Antibody Fv designs against a Rieske domain-containing protein

The target was a Rieske domain-containing protein from Gemmatimonadota: MRWRRNYDMVDQNQSHVWTRVAGLDQCAPGNLLGVEADGLRIVLANVDGTIYALEDQCSHQDLPLSDGYLEDDQVECIYHGARFDACTGTATALPGIKPVTTFNVDIRGGDIYVEIAG

The starting design was an antibody Fv: VH: QVQLVQSGAEVKKPGASVKVSCKASGYTFDIYTDHWVRQAPGQGLEWMGRIIFSSAVTKYAPRLQDRVTMTRDTSTSTVYMELSSLRSEDTAVYYCARIEPDPDVDGISEMYWGQGTTVTVSS VL: DVVMTQSPLSLPVTLGQPASISCKSSQSLLQSPGSSKLNWFQQRPGQSPRRLIYKATNRDSGVPDRFSGSGSGTDFTLKISRVEAEDVGVYYCMQNQQLPLTFGQGTRLEIK

In silico complex, binder last:
């Protein structure tokens, strides 16, 4: 079952859960890394040492962004060439139109944590 | 069946340009990425760049960035690679390669190669 | 650039015997747990390259099951369980973790 629709409805009363998704050494600068947290597929992007987290799905089709490339601060889907800002999830190149969901990231003792509603 | 057909062999002098075409037959699908790879005689494979057909967005190998241009024609489903200021070391077979994702199965893609175009650069 | 290093560069093999080719990358090619952005290509004499393996372990369509890929991260292996005459050619690994895409030097497989 996909959790994505419920995730779009942020509830201010939901407890936030920080989930360890990877070691920092598993996502080198310039790389993407696909991970999973609470049934959600997430792609991590290491932009010059800063880790961003996005839903691992190209908004054009249900295809993983983690198959693609990180070019500077843009995540590129290899299937259609849609591009998204790693920090904001905003579509920055066609055919990308809708933004991709982003997640908060915290680095704790060399580990990457992602905040998931719930 | 998808076939990629490239333009014919070329003989060029140093300083000239060459433009190689790559055309698919048998379908009109426009969601794919075209890569260009060359191979000098007796040598390995060298990636030159790629063009995303739908958007015409390109990326070139840094060693060639100042001399290579990739374009496409949506009406004929044809991709072009142009290499300028030719040198003898540009003598190679030039291949186009196409990657098409399977929209129904994650992580599956099909890859097709053209037959290669021999470019000879000699004085 | 990601550097890809193959060994051996020359591989003479007796028909019917196994063959093994190593490929190492200068950095991790992990796409996700269990998946690495590593491809293997075969180039028969006088022909265009053909992809054999994608994501390190998955055989491409129409590739015989005597070919198998293994490895993860930085160290990868292509194996041929029983070499046949049509397997003669040069084998390349290629990474697609980062642009520019880069190939190994190639391994020339020949029948002794």
């Amino acid at each position: 079952m996909r959790w994505r629709r419920n995730y779009d409805m942020v509830d201010q009363n939901q407890s936030h859960v920080w989930t360890r998704v990877a070691g920092l050494d598993q996502c080198a600068p310039g790389n993407l890394l696909g991970v999973e947290a609470d049934g959600l597929r997430i792609v991590l992007a290491n932009v010059d040492g800063t880790i961003y987290a996005l839903e691992d799905q190209c908004s054009h089709q249900d295809l993983p962004l983690s198959d693609g490339y990180l070019e500077d601060d843009q995540v590129e889907c290899i299937y259609h060439g849609a591009r998204f800002d790693a920090c904001t999830g905003t579509a920055t190149a066609l055919p990308g139109i809708k933004p991709v969901t982003t997640f908060n990231v915290d680095i704790r003792g060399g580990d990457i944590y992602v905040e998931i509603a719930g | 069946q998808v076939q990629l057909v490239q333009s014919g062999a070329e003989v060029k002098k140093p300083g000239a340009s060459v433009k190689v075409s790559c055309k698919a037959s048998g379908y009109t699908f426009d969601i794919y990425t075209d890569h260009w790879v060359r191979q000098a005689p007796g040598q390995g494979l060298e990636w030159m760049g790629r063009i995303i057909f739908s958007s015409a967005v390109t990326k070139y190998a840094p060693r060639l960035q100042d001399r290579v241009t990739m374009t496409r024609d949506t009406s004929t489903s044809t991709v072009y690679m142009e290499l300028s200021s030719l040198r003898s070391e540009d003598t190679a077979v030039y291949y186009c390669a196409r990657i098409e994702p399977d929209p129904d199965v994650d992580g599956i893609s099909e890859m097709y190669w053209g037959q290669g175009t021999t470019v000879t650069v000699s004085s | 650039d990601v550097v890809m290093t193959q060994s051996p560069l020359s591989l003479p093999v007796t028909l019917g015997q196994p063959a093994s080719i190593s490929c190492k990358s200068s950095q991790s090619l992990l796409q996700s747990p269990g998946s690495s952005k590593l491809n293997w290509f075969q180039q028969r004499p006088g022909q265009s390259p053909r992809r054999l393996i994608y994501k390190a372990t998955n055989r491409d369509s129409g590739v015989p099951d005597r070919f198998s890929g293994s490895g993860s991260g930085t160290d990868f292996t292509l194996k041929i369980s029983r070499v046949e005459a049509e397997d003669v050619g040069v084998y390349y690994c290629m990474q697609n973790q980062q642009l520019p895409l880069t190939f190994g030097q190639g391994t020339r497989l020949e029948i002794k």

Every structure here was modeled, and every effect on binding is a prediction rather than a measurement. Residues are numbered sequentially along each chain.

Heavy-chain loops lay against target I78 through G81, while heavy-chain R50 and K59 formed salt bridges with target E76 and E71, respectively. Light-chain CDR-L1 met target G34 and S66 through G68, and CDR-L3 reached target N31 and Y69. This design served as the current lead until a variant ranked above it.

Design 1. Heavy-chain K59R changed a CDR-H2 lysine that packed against target E71 and paired with its charge. The variant was predicted to perform like the current lead and was not kept. Arginine preserved both interactions but lay near target R83, a like charge.

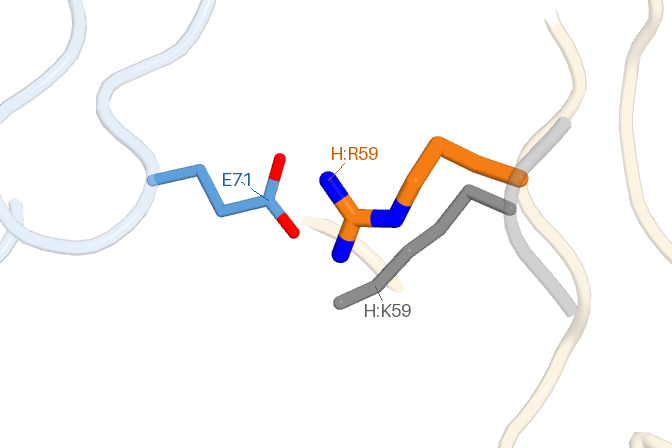
Heavy-chain K59R is shown beside target E71, with the old side chain gray, the new one orange and the target blue. These views use one predicted model apiece and draw its polar contacts as dashes; the description keeps to bonds found in a majority of the models.

Design 2. Light-chain Q97I replaced a CDR-L3 glutamine resting against target N31. The substitution improved predicted binding and was carried forward. Isoleucine kept that contact, and light-chain Q27, K37 and Q98 gained hydrogen bonds to target N31, the D67 backbone and the P29 backbone, respectively, although light-chain Q31 lost one to target S66. The less flexible side chain may have settled the surrounding loops.

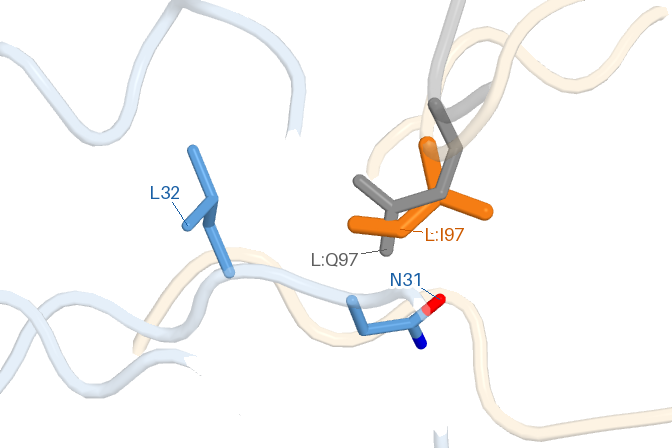
Light-chain Q97I is shown with target N31 and L32.

Design 3. Heavy-chain D30T removed a CDR-H1 charge that had no persistent target contact. Binding was expected to be on par with the current lead, which stayed unchanged. Threonine likewise found no partner.

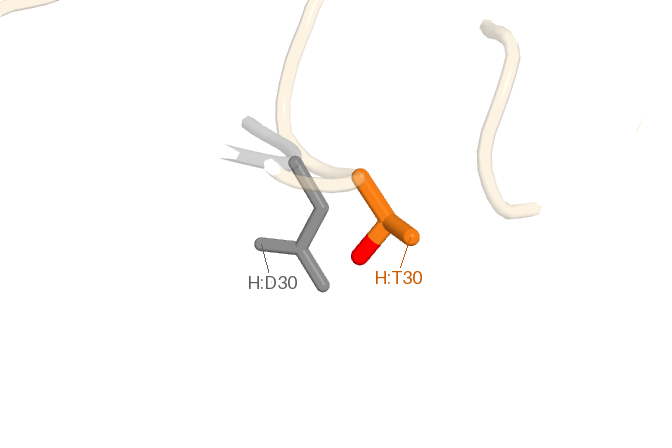
Heavy-chain D30T is shown, with no target residue near enough to draw.

Design 4. Light-chain L99I reshaped a CDR-L3 side chain lying against target Y69. The modeled complex bound less tightly than the current lead, so leucine stayed. Isoleucine still touched Y69, so the contacts did not explain the loss; branching nearer the backbone may have fitted less well.

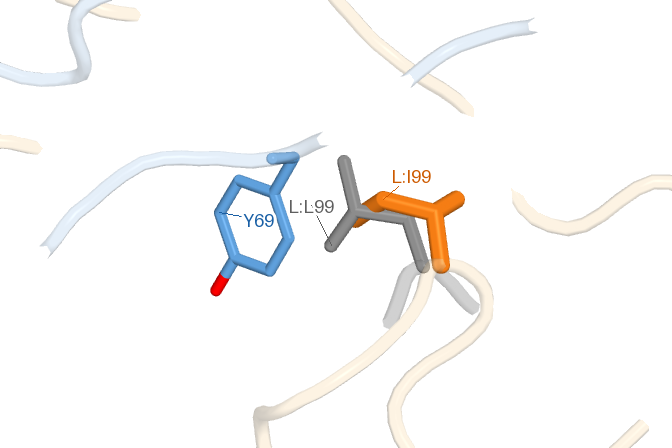
Light-chain L99I is shown with target Y69.

Design 5. Light-chain K37I replaced a CDR-L1 lysine that leaned on target D67 and hydrogen-bonded to the backbone of S66, D67 and G68. The variant was predicted to underperform the current lead and was dropped. Isoleucine made no lasting contact, and light-chain S32 left target G34, though light-chain Q31 gained a bond to the target S66 backbone. That polar stretch probably favored lysine's long reach and hydrogen-donating amine.

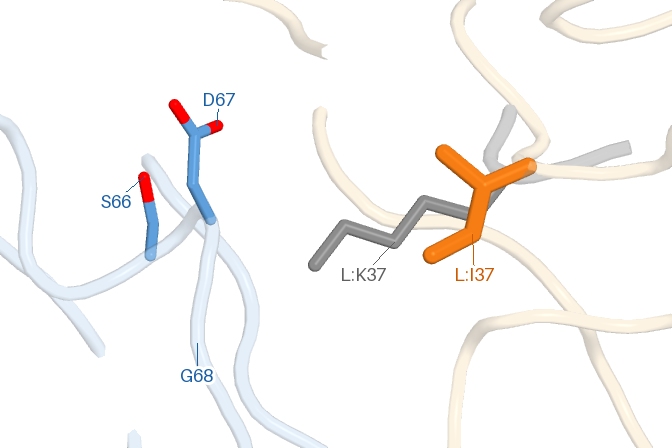
Light-chain K37I is shown with target S66, D67 and G68.

Design 6. Light-chain Q98T shortened a CDR-L3 glutamine that lay against target G30 and hydrogen-bonded to N31 and the P29 backbone. The substitution weakened predicted binding and was set aside. Threonine only grazed target G30, N31 and Y69, apparently too short to make those bonds.

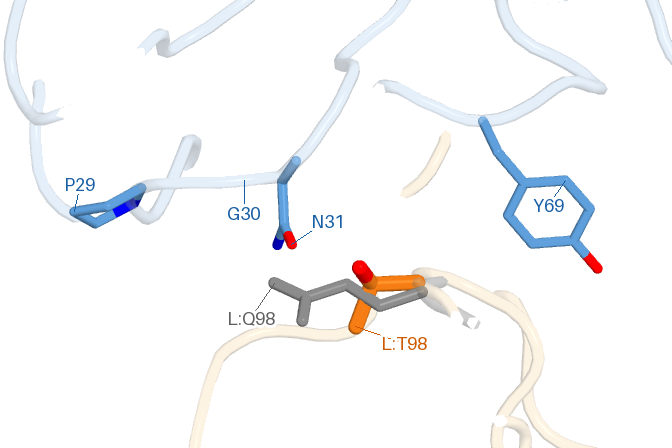
Light-chain Q98T is shown with target P29, G30, N31 and Y69.

Design 7. Light-chain Q98R put a longer, positive side chain in place of the same glutamine at target P29 through N31. Weaker binding than the current lead was expected, so glutamine stayed. Arginine retained the P29 and G30 contacts, but both this position and light-chain Q27 lost their bonds to target N31. Reach alone seemed insufficient.

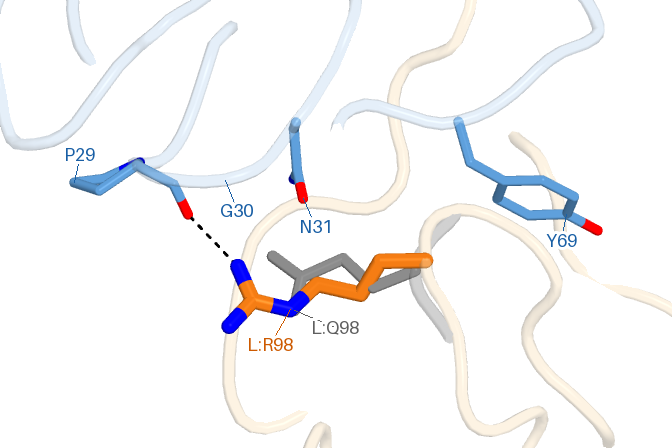
Light-chain Q98R is shown with target P29, G30, N31 and Y69.

Design 8. Heavy-chain A56G trimmed a CDR-H2 alanine with no regular target contact. The modeled complex bound about as tightly as the current lead, which was retained. Glycine was equally unengaged, suggesting the methyl group mattered little.

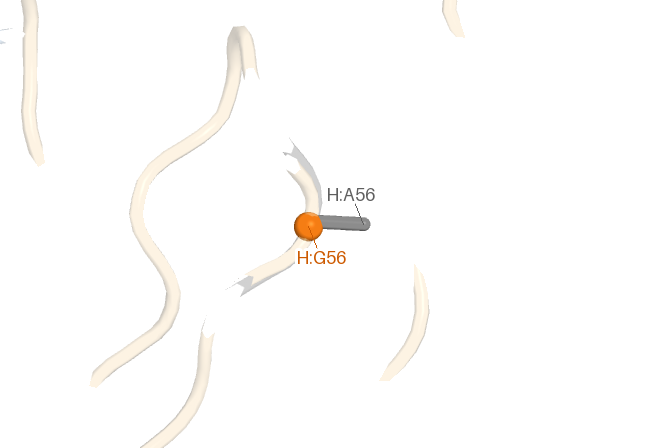
Heavy-chain A56G is shown, with no target residue within drawing range.

Design 9. Heavy-chain P103I replaced a CDR-H3 proline that did not consistently touch the target. The variant was predicted to match the current lead and was not adopted. Isoleucine reached target L63, and light-chain Q27 gained a bond to the target P29 backbone. Losing proline's rigidity may have offset these additions.

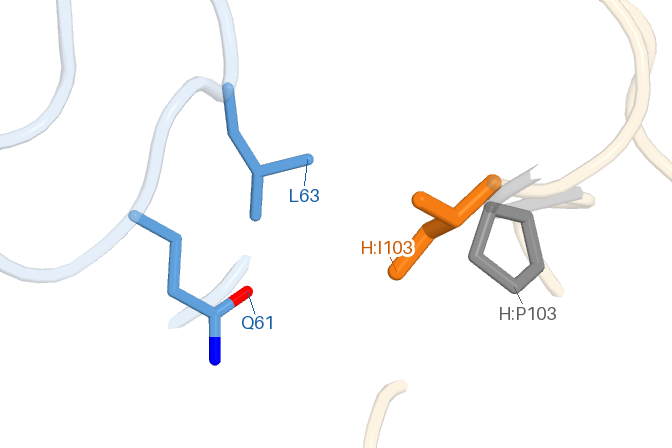
Heavy-chain P103I is shown with target Q61 and L63.

Design 10. Heavy-chain V57S exchanged a CDR-H2 valine that only brushed target E76 and G81. The substitution reduced computed binding, so valine remained. Serine hydrogen-bonded to E76, heavy-chain I52 settled against E76 and G81, and heavy-chain S54 bonded to the target H80 backbone. These gains left the result unexplained, though removing water from polar groups can cost more than new bonds return.

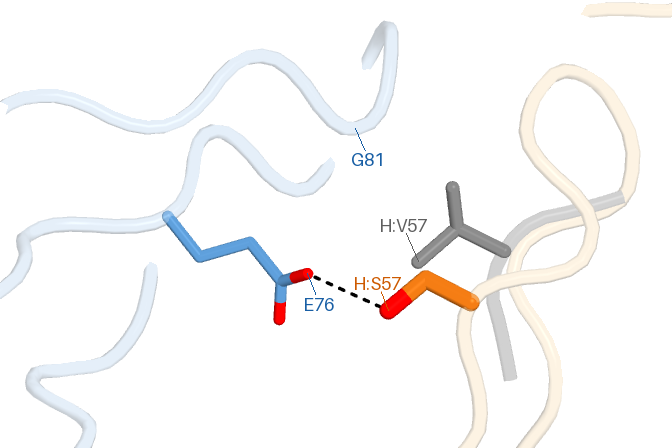
Heavy-chain V57S is shown with target E76 and G81.

Design 11. Light-chain Q98E turned the amide that bonded to target P29 and N31 into a carboxylate. Binding was expected to be far weaker than with the current lead, and the variant was dropped. Despite its similar size, glutamate merely skimmed target G30, N31 and Y69. It could not donate a hydrogen bond to a backbone carbonyl, and its charge was probably poorly accommodated.

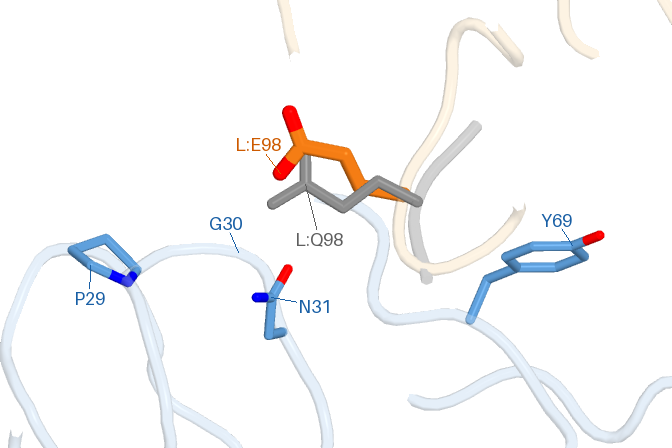
Light-chain Q98E is shown with target P29, G30, N31 and Y69.

Design 12. Light-chain L101F enlarged a CDR-L3 leucine seated against target Y69. The modeled complex held about as tightly as the current lead, so leucine stayed. Phenylalanine had no stable target contact, suggesting that leucine's packing contributed little.

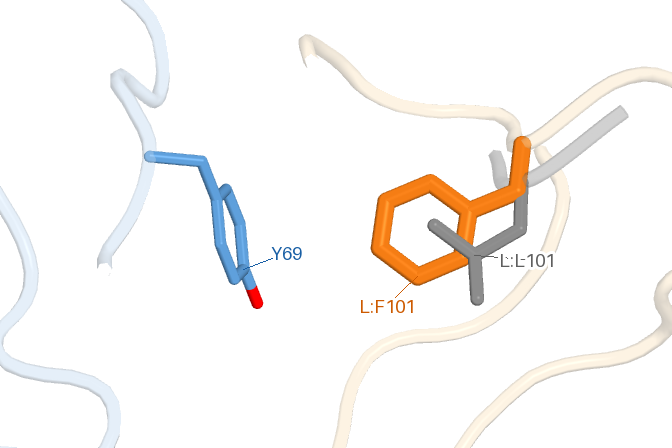
Light-chain L101F is shown with target Y69.

Design 13. Heavy-chain K59R again replaced the lysine paired with target E71, now in a binder carrying light-chain Q97I. The variant was predicted to outperform the current lead and took its place. Arginine bridged both target E71 and E76, despite nearby R83. Heavy-chain P103 met target Y79, light-chain Q27 bonded to the target P29 backbone, and the light-chain N96 backbone bonded to target Y69, while light-chain K37 lost its bond to target G68. The E76 bridge, absent in design 1, may explain why the same substitution fared differently in this background.

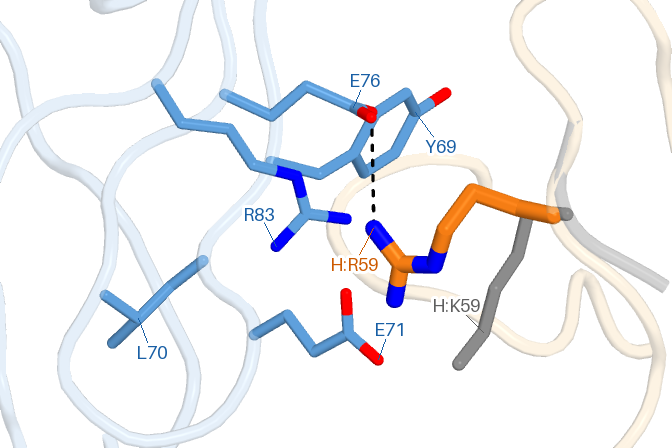
Heavy-chain K59R is shown with target Y69, L70, E71, E76 and R83.

Design 14. Light-chain L30S shrank a CDR-L1 leucine resting on target Q26. The substitution weakened predicted binding and was not kept. Serine made only glancing contact with target Q26, L32 and L33, probably leaving unfilled the space leucine had occupied.

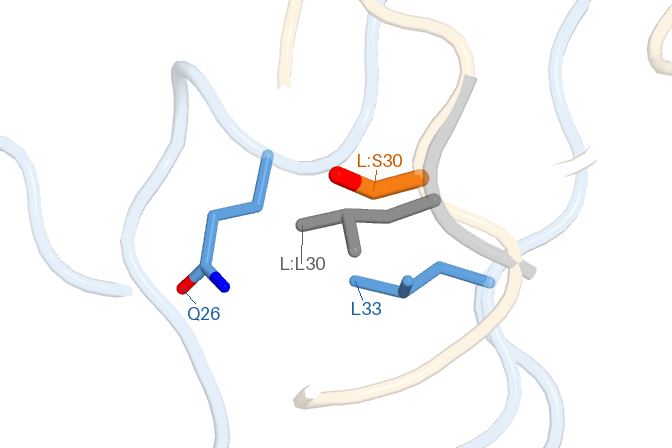
Light-chain L30S is shown with target Q26 and L33.

Design 15. Light-chain L101W replaced the leucine lying against target Y69. The variant was expected to bind more strongly than the current lead and succeeded it. Tryptophan hydrogen-bonded to Y69. Its ring NH, which phenylalanine lacks, probably mattered more than aromatic bulk, although phenylalanine was tried before heavy-chain K59R was adopted.

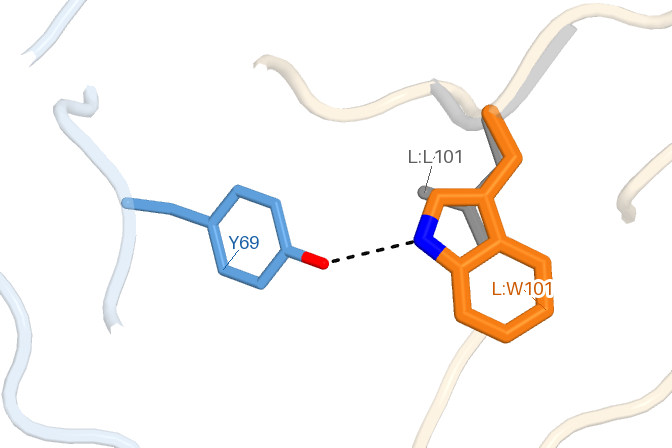
Light-chain L101W is shown with target Y69.

Design 16. Light-chain Q31H changed a CDR-L1 glutamine that paired backbone to backbone with target G34 and hydrogen-bonded to D67 and the S66 backbone. The modeled complex bound about as tightly as the current lead, which stood. Histidine kept those bonds and packed against S66, while heavy-chain P101 gained contact with target I78. Either polar side chain seemed able to fill this role.

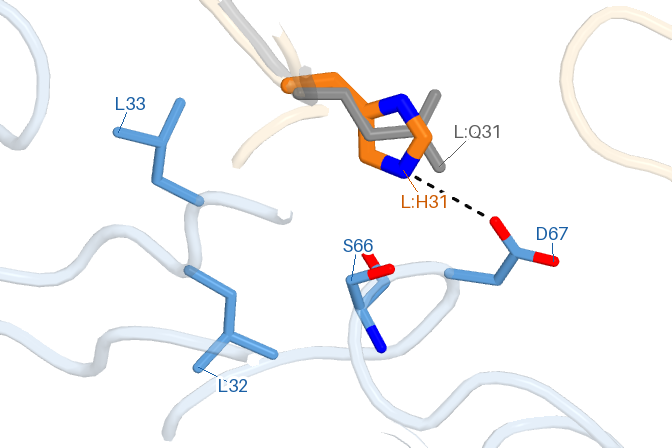
Light-chain Q31H is shown with target L32, L33, S66 and D67.

The best overall was design 15, which combined light-chain Q97I and L101W with heavy-chain K59R and was predicted to bind far better than the start: VH: QVQLVQSGAEVKKPGASVKVSCKASGYTFDIYTDHWVRQAPGQGLEWMGRIIFSSAVTRYAPRLQDRVTMTRDTSTSTVYMELSSLRSEDTAVYYCARIEPDPDVDGISEMYWGQGTTVTVSS VL: DVVMTQSPLSLPVTLGQPASISCKSSQSLLQSPGSSKLNWFQQRPGQSPRRLIYKATNRDSGVPDRFSGSGSGTDFTLKISRVEAEDVGVYYCMQNIQLPWTFGQGTRLEIK

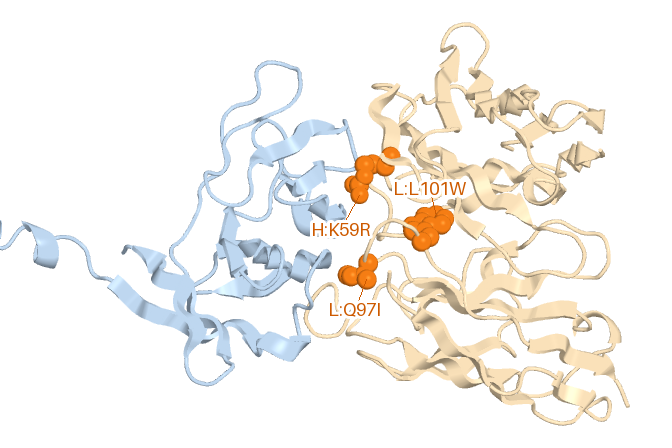
The final complex is shown with the target pale blue, the binder pale orange and the side chains differing from the start as orange spheres.

For this target, the predictions favored a light chain that placed hydrogen-bond donors precisely: glutamine at 98 for target P29 and N31, lysine at 37 for the target backbone around D67, tryptophan at 101 for target Y69, and glutamine or histidine at 31 for target S66 and D67. Around these, they favored fitted nonpolar side chains, with light-chain L30, I97 and L99 against target Q26, N31 and Y69, respectively.

On the heavy chain, they favored valine at 57 and, with light-chain I97 present, arginine at 59 spanning target E71 and E76. The substitutions tried at heavy-chain 30, 56 and 103 made little difference. The predictions argued most strongly against a negative charge at light-chain 98, and also against threonine or arginine there, isoleucine at light-chain 37 or 99, and serine at light-chain 30 or heavy-chain 57. Extra contacts alone did not ensure better predicted binding.